The target is an HNH homing endonuclease from Caudoviricetes, possibly a single domain of it.

Target sequence: MIEEWKDIKGYEGLYQVSNLGNVYSNITKKKLKARIKIHSYLGVVLYNNEVAKHYTIHRLVAEAFIPNPENKPQVNHIDEDKTNNMVPNLEWVTAKENANHGTRNKRMSHRIKAIDIATGEYNNYNSIRECGRKLNISSGNISKQLNRKIKHVGGYVFEYSK

Starting minibinder: MSEIEKIAKKRLKIRARLAKLLIEMAMDPNVSEEAKEFVKKLIDILDDLVADYFEIFGGDDNQ

The predicted pose of the binder on its target:
């Protein structure tokens, strides 16, 4: 997936967010480290004038890249990995829909393909968690590979599938 | 709001004012690149201090 950047609303010229879950600072000319883990969500602090505000990255990504015509209040991680803030893993939900996670038929399958780099053979899995369980690879490392932060893990590369 | 949270919020405001001054220096074309690099390090330290406030007192309903 090619990384795309958009201005963060209210922070135009100061900060941008990407479809891969990165936040860029035009102030320091580098990506912000997602070192704030408030209630297990990755977050950043953004500054405008004399105001500092905290934002969760998944909401910044969803607000920039995912239409919300029904004005749903929450953003859900489809694979339940709160560190995977790529657009395909995010969806707008109500609190009721969030409580029913995994049973909603409107949610895109976040199936993933695990490709053996030595053979080119692959298997599909219904979730990162299922994939990690069956291959004995941590879900966090699978998410890192899906984000292309590492070249491969456990002899596999991964892709989102329909 | 607790008295501890009120004190922490006052500290946050002071830190945000400092952040504004550092950001103005970092974006000022008349400031040397050496000074800007130092300022960017100060901004990184300030981020840690500001993050502590939100870790302790930040909301939990942004899912």
């Amino acid at each position: 997936m090619i990384e795309e950047w958009k201005d963060i609303k209210g922070y135009e010229g100061l900060y941008q967010v990407s479809n891969l879950g990165n936040v860029y600072s035009n102030i320091t000319k580098k990506k912000l480290k997602a070192r704030i883990k408030i209630h297990s969500y990755l977050g950043v602090v953004l500054y405008n004038n004399e105001v500092a505000k905290h934002y969760t990255i998944h909401r910044l990504v969803a607000e920039a890249f995912i239409p919300n015509p029904e004005n749903k209040p929450q953003v859900n991680h489809i694979d339940e990995d709160k560190t995977n803030n790529m657009v395909p893993n995010l969806e707008w939900v109500t609190a009721k829909e969030n409580a029913n996670h995994g049973t909603r038929n409107k949610r895109m399958s976040h199936r993933i393909k695990a490709i053996d780099i030595a053979t080119g053979e692959y298997n599909n899995y219904n979730s990162i968690r299922e994939c990690g369980r069956k291959l004995n690879i941590s879900s966090g490392n699978i998410s890192k590979q899906l984000n292309r932060k590492i070249k491969h893990v456990g002899g596999y590369v991964f892709e989102y599938s329909k | 709001m607790s008295e501890i949270e009120k004190i922490a919020k006052k500290r946050l405001k002071i830190r945000a004012r400092l952040a504004k001054l550092l950001i103005e220096m970092a974006m000022d074309p008349n400031v040397s690149e050496e000074a800007k690099e130092f300022v960017k390090k100060l901004i990184d330290i300030l981020d840690d201090l500001v993050a502590d406030y939100f870790e302790i007192f930040g909301g939990d309903d942004n899912q």

Every structure and outcome here is a computed prediction, with no binding measurement behind it.

## Mutant 1: K40->Q

K40, in the binder's second helix, rests against target T28. With K40->Q, the mutant is far inferior by the score to the starting design, our first incumbent. No reliable pose emerges. Lysine's length or charge may matter, but that single contact hardly explains so large a drop.

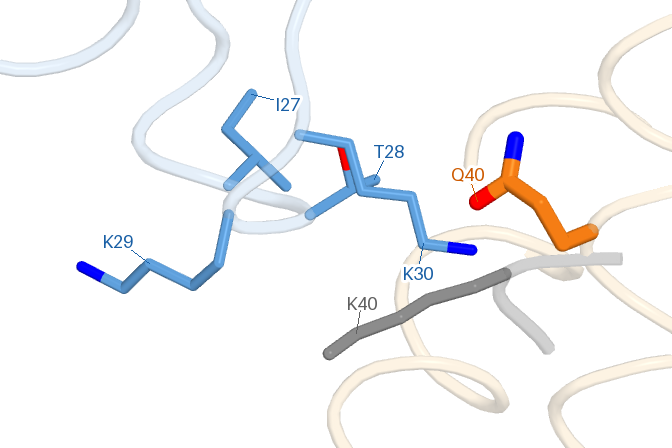
K40->Q near target I27, T28, K29 and K30, with the old side chain gray, the new one orange and target residues blue. Only one of the repeated predictions is pictured each time, with dashes for its possible hydrogen bonds; the text goes by what most predictions agree on, which may be fewer bonds.

## Mutant 2: L46->M

L46->M alters a second-helix leucine that only grazes target Y47. By the score, the result is inferior. Methionine grazes Y47 too, while binder N62 loses contact with target R59. The flexible side chain may support the helices less well, though the contacts leave the cause unclear.

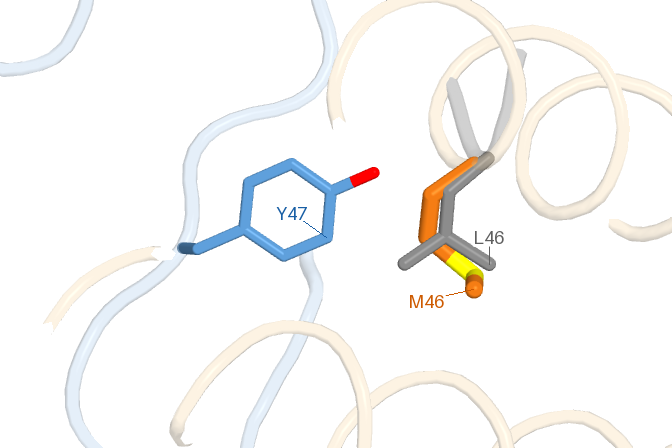
L46->M beside target Y47.

## Mutant 3: F54->N

Late in the second helix, F54 lies against target V45, A52, K53 and H54. F54->N proves far inferior by the score, and the model cannot place the binder with confidence. A small polar amide probably cannot cover the surface that the aromatic ring does.

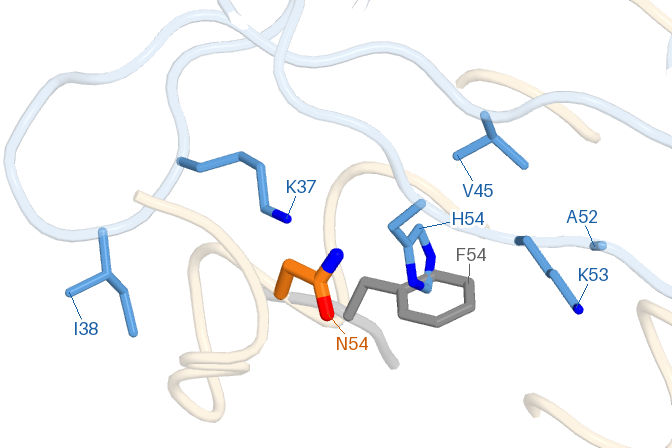
F54->N with target K37, I38, V45, A52, K53 and H54.

## Mutant 4: K20->M

K20, in the first helix, touches target N49 and forms a salt bridge with target E50. The score rates K20->M far inferior, with no dependable pose. Methionine is similarly long but lacks the charged, hydrogen-bonding tip, which likely suits this polar loop.

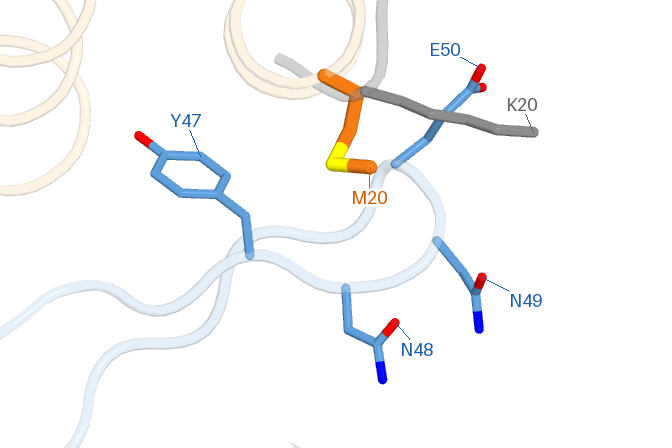
K20->M near target Y47, N48, N49 and E50.

## Mutant 5: E55->P

E55->P replaces a second-helix glutamate that just brushes target I38. This mutant is far inferior by the score, and its placement is uncertain. With so little contact at stake, the likely cause is the backbone: proline lacks an amide hydrogen and may distort the helix next to F54.

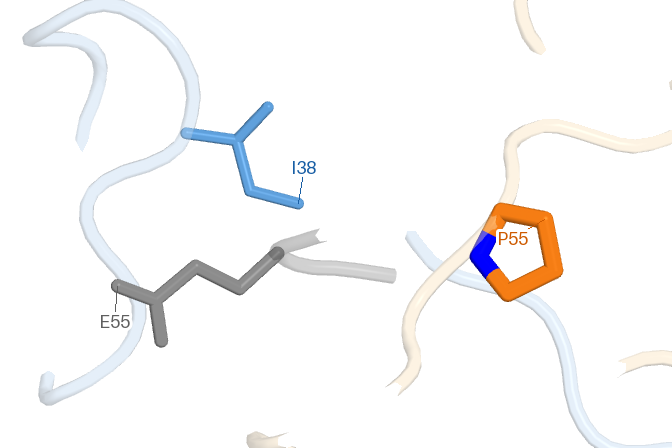
E55->P laid onto the incumbent's pose, beside target I38.

## Mutant 6: D44->I

In the second helix, D44 makes a salt bridge with target K30, and its backbone hydrogen-bonds to target R35. D44->I comes out far inferior by the score, without a convincing pose. Isoleucine presumably deprives K30 of its partner and puts a greasy group among positive charges.

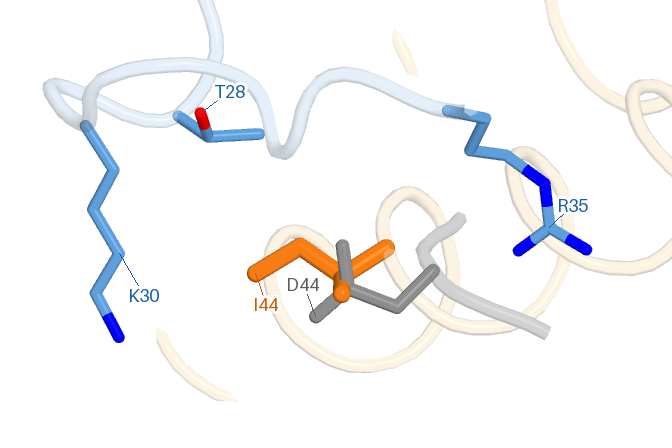
D44->I with target T28, K30 and R35.

## Mutant 7: D47->N

Binder D47, midway along the second helix, forms a salt bridge with target R35 and both packs against and hydrogen-bonds to target Y47. D47->N is far superior by the score and becomes the incumbent.

Asparagine keeps both interactions with Y47. Its salt bridge is gone, as is the one between binder K20 and target E50. A neutral amide is plausibly cheaper to bury beside the tyrosine than a carboxylate, which gives up water reluctantly.

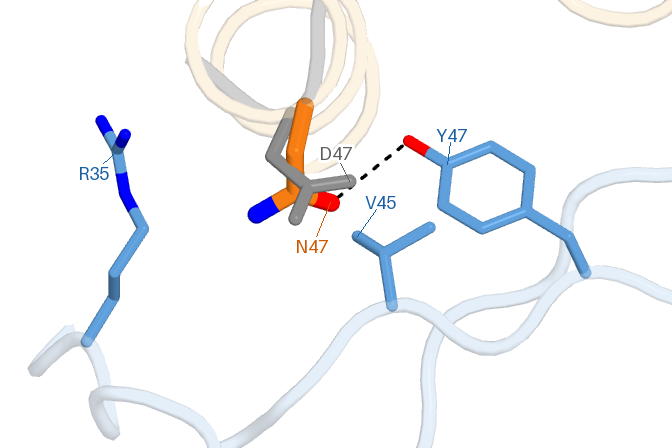
D47->N with target R35, V45 and Y47.

## Mutant 8: F54->P

In the incumbent, F54 still covers target V45, A52, K53 and H54, and its backbone hydrogen-bonds to target K37. By the score, F54->P is far inferior. No trustworthy pose is found, probably because proline both removes the aromatic surface and strains the helix.

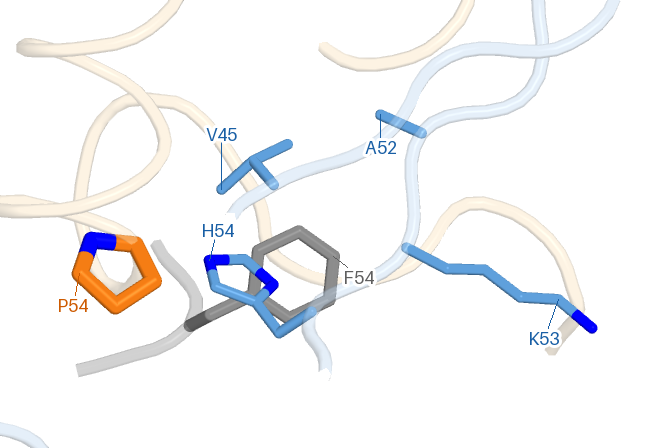
F54->P facing target V45, A52, K53 and H54.

## Mutant 9: R17->H

R17->H changes a first-helix arginine that lies against target E50. The mutant is inferior by the score. Histidine scarcely reaches E50, and binder A16 loses contact with target V51. A long, positive side chain seems a better match for this acidic spot than a short, mostly neutral ring.

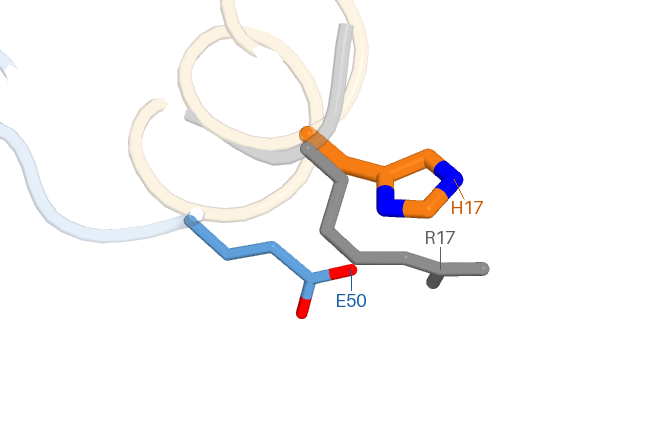
R17->H beside target E50.

## Mutant 10: V50->A

Binder V50, in the second helix, now leans on target Y47. V50->A is superior by the score and takes over as the incumbent, with N47 retained.

Alanine contacts target V45. The backbone of binder L46 gains a hydrogen bond to target Y47, and binder N47 trades its hydrogen bond to Y47 for one to the backbone of V45. The smaller side chain likely lets the helix settle closer to this strand.

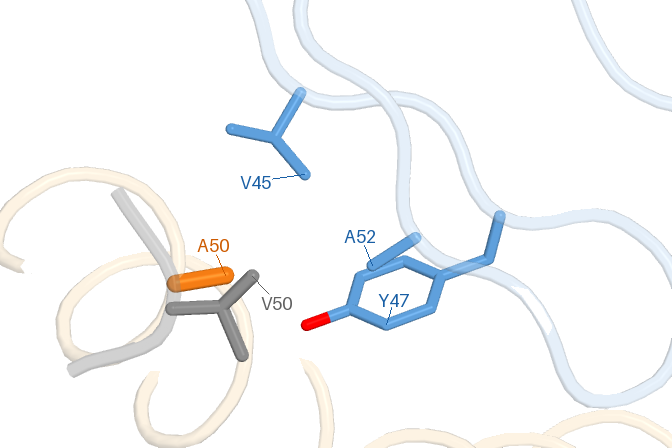
V50->A with target V45, Y47 and A52.

## Mutant 11: L46->A

Binder L46 now meets target Y47 through its backbone hydrogen bond. The score finds L46->A inferior. That bond survives, and binder K20 even regains its salt bridge with target E50, so the contacts do not account for the decline. As methionine also fared worse, leucine's shape may help pack the binder itself.

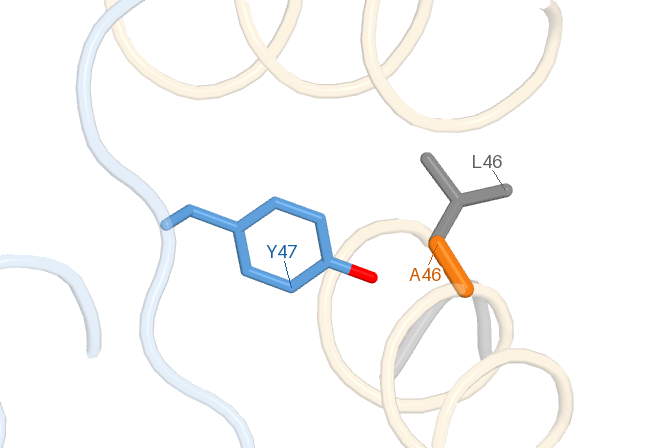
L46->A beside target Y47.

## Mutant 12: A50->L

A50->L enlarges the binder alanine that sits against target V45. The result is far inferior by the score, and no pose can be assigned with confidence. Alanine outperforms both valine and leucine in their respective comparisons, which suggests a tight gap where bulk holds the helix away.

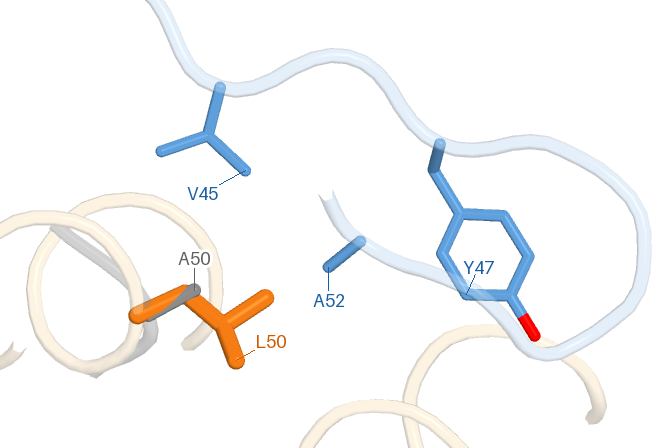
A50->L with target V45, Y47 and A52.

## Mutant 13: D44->E

D44->E lengthens the binder acid paired with target K30 by one methylene. Mutant and incumbent are about level by the score, so D44 stays. Glutamate keeps the salt bridge. Set beside the isoleucine result, this suggests that charge matters more here than exact reach.

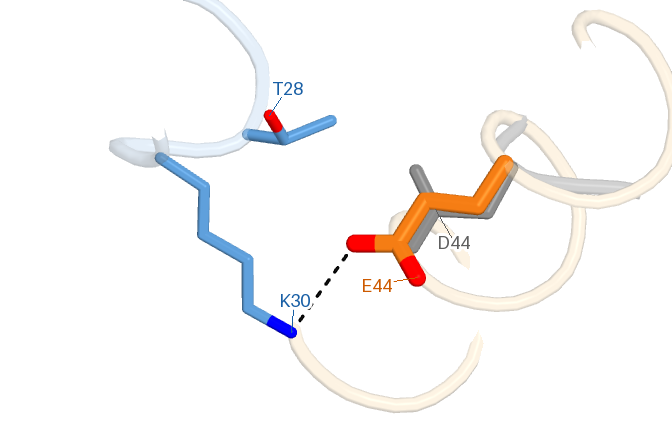
D44->E near target T28 and K30.

## Mutant 14: M27->F

M27, in the first helix, touches target L14. By the score M27->F is superior, and it joins N47 and A50 in a new incumbent.

Phenylalanine contacts target L14, N26 and I27, its broad ring probably covering this partly hydrophobic patch more fully. Far away in the binder's tail, the backbones of G58 and G59 gain hydrogen bonds to target K37, and D61 gains one to the backbone of target Y41. Binder I23 loses contact with target Y47. These shifts may also contribute.

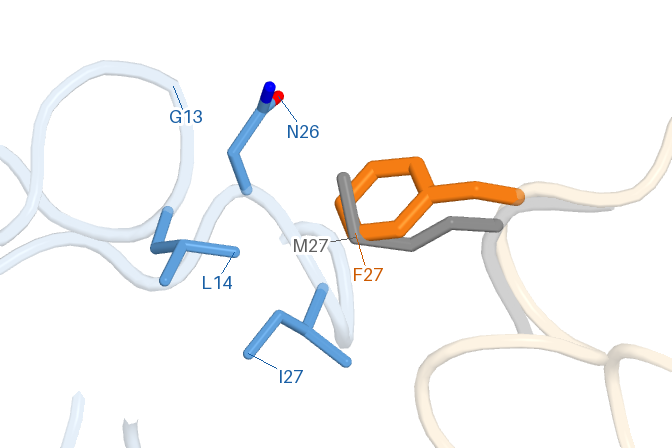
M27->F with target G13, L14, N26 and I27.

## Mutant 15: F54->W

F54->W puts a larger aromatic in place of the binder ring that spans target V45, A52, K53 and H54. It is far inferior by the score. Tryptophan touches only K53 and H54, and the hydrogen bonds from binder N47 and D61 to the target backbone disappear. The indole appears too large to seat as phenylalanine does, so size seems to count as well as aromaticity.

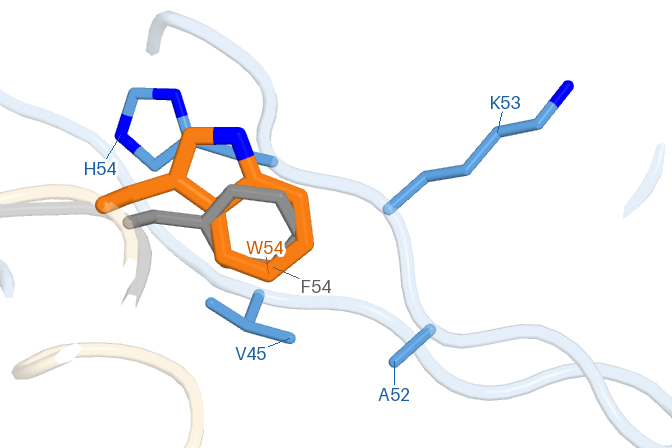
F54->W facing target V45, A52, K53 and H54.

## Mutant 16: D44->E

D44->E returns, now with F27 present and D44 still paired with target K30. The score shows essentially no difference, and the incumbent stands. The salt bridge persists, while binder G58 loses its hydrogen bond to target K37 at no evident cost. Either acid appears to serve.

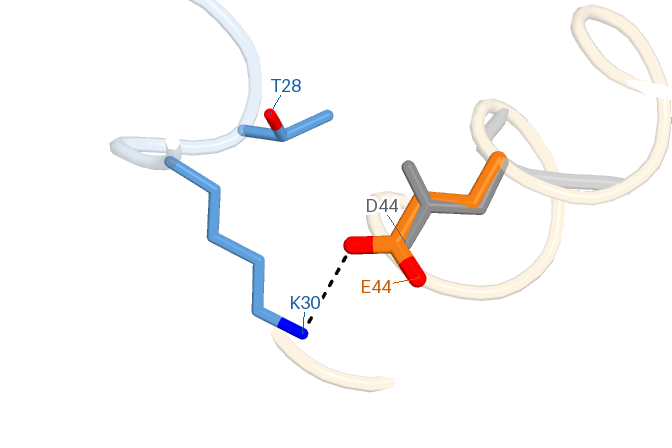
D44->E in the F27 background, near target T28 and K30.

## Mutant 17: F27->Q

Binder F27 lies across target L14, N26 and I27. F27->Q is inferior by the score. Glutamine only skims L14 and I27. Binder I23 regains contact with target Y47, but the tail loses its hydrogen bonds from G58 and G59 to target K37 and from D61 to target S40. A flexible polar side chain likely covers the patch poorly.

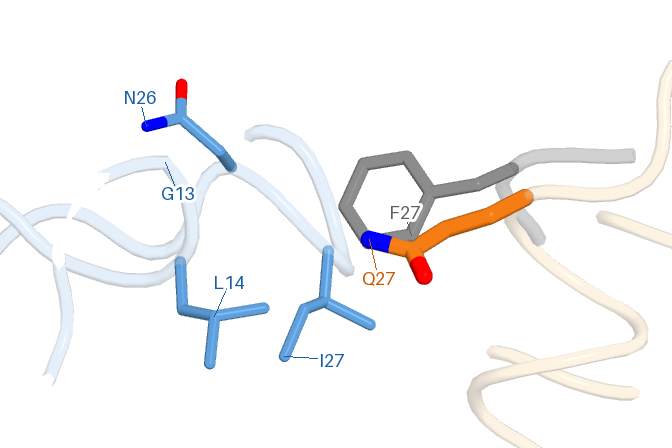
F27->Q with target G13, L14, N26 and I27.

## The resulting design

The best design overall carries D47->N, V50->A and M27->F. It is far superior to the start by the score, and its interface is predicted with confidence.

Final sequence: MSEIEKIAKKRLKIRARLAKLLIEMAFDPNVSEEAKEFVKKLIDILNDLAADYFEIFGGDDNQ

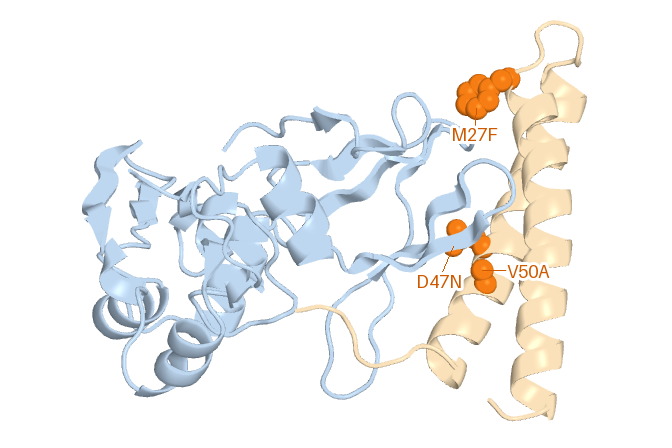
The whole final complex, with the target pale blue, the binder pale orange and side chains that differ from the start as orange spheres.

## What this target wants

The predictions favor a binder whose second helix fits closely against target V45 and Y47. That calls for a neutral amide at binder position 47, a small alanine at 50, and phenylalanine at 54 to cover target V45, A52, K53 and H54. Leucine is preferred at 46, perhaps for the binder's own packing. On the first helix, an aromatic ring at 27 suits target L14, N26 and I27.

Around these contacts, the predictions favor an acid of either length at binder position 44 for target K30, lysine at 40 by target T28, and the long, basic R17 and K20 near target E50. In the final model, binder D48, D52 and E55 also pair with target R35, and the tail reaches target K37, Y41 and V75, though no mutant isolates the value of those contacts.

The changes to avoid, on these predictions, are bulk at binder position 50, a smaller or larger replacement for F54, proline in the second helix, and hydrophobic substitutes for K20 or D44. Nor is every salt bridge worth keeping: the largest predicted gain comes from a change that gives up two.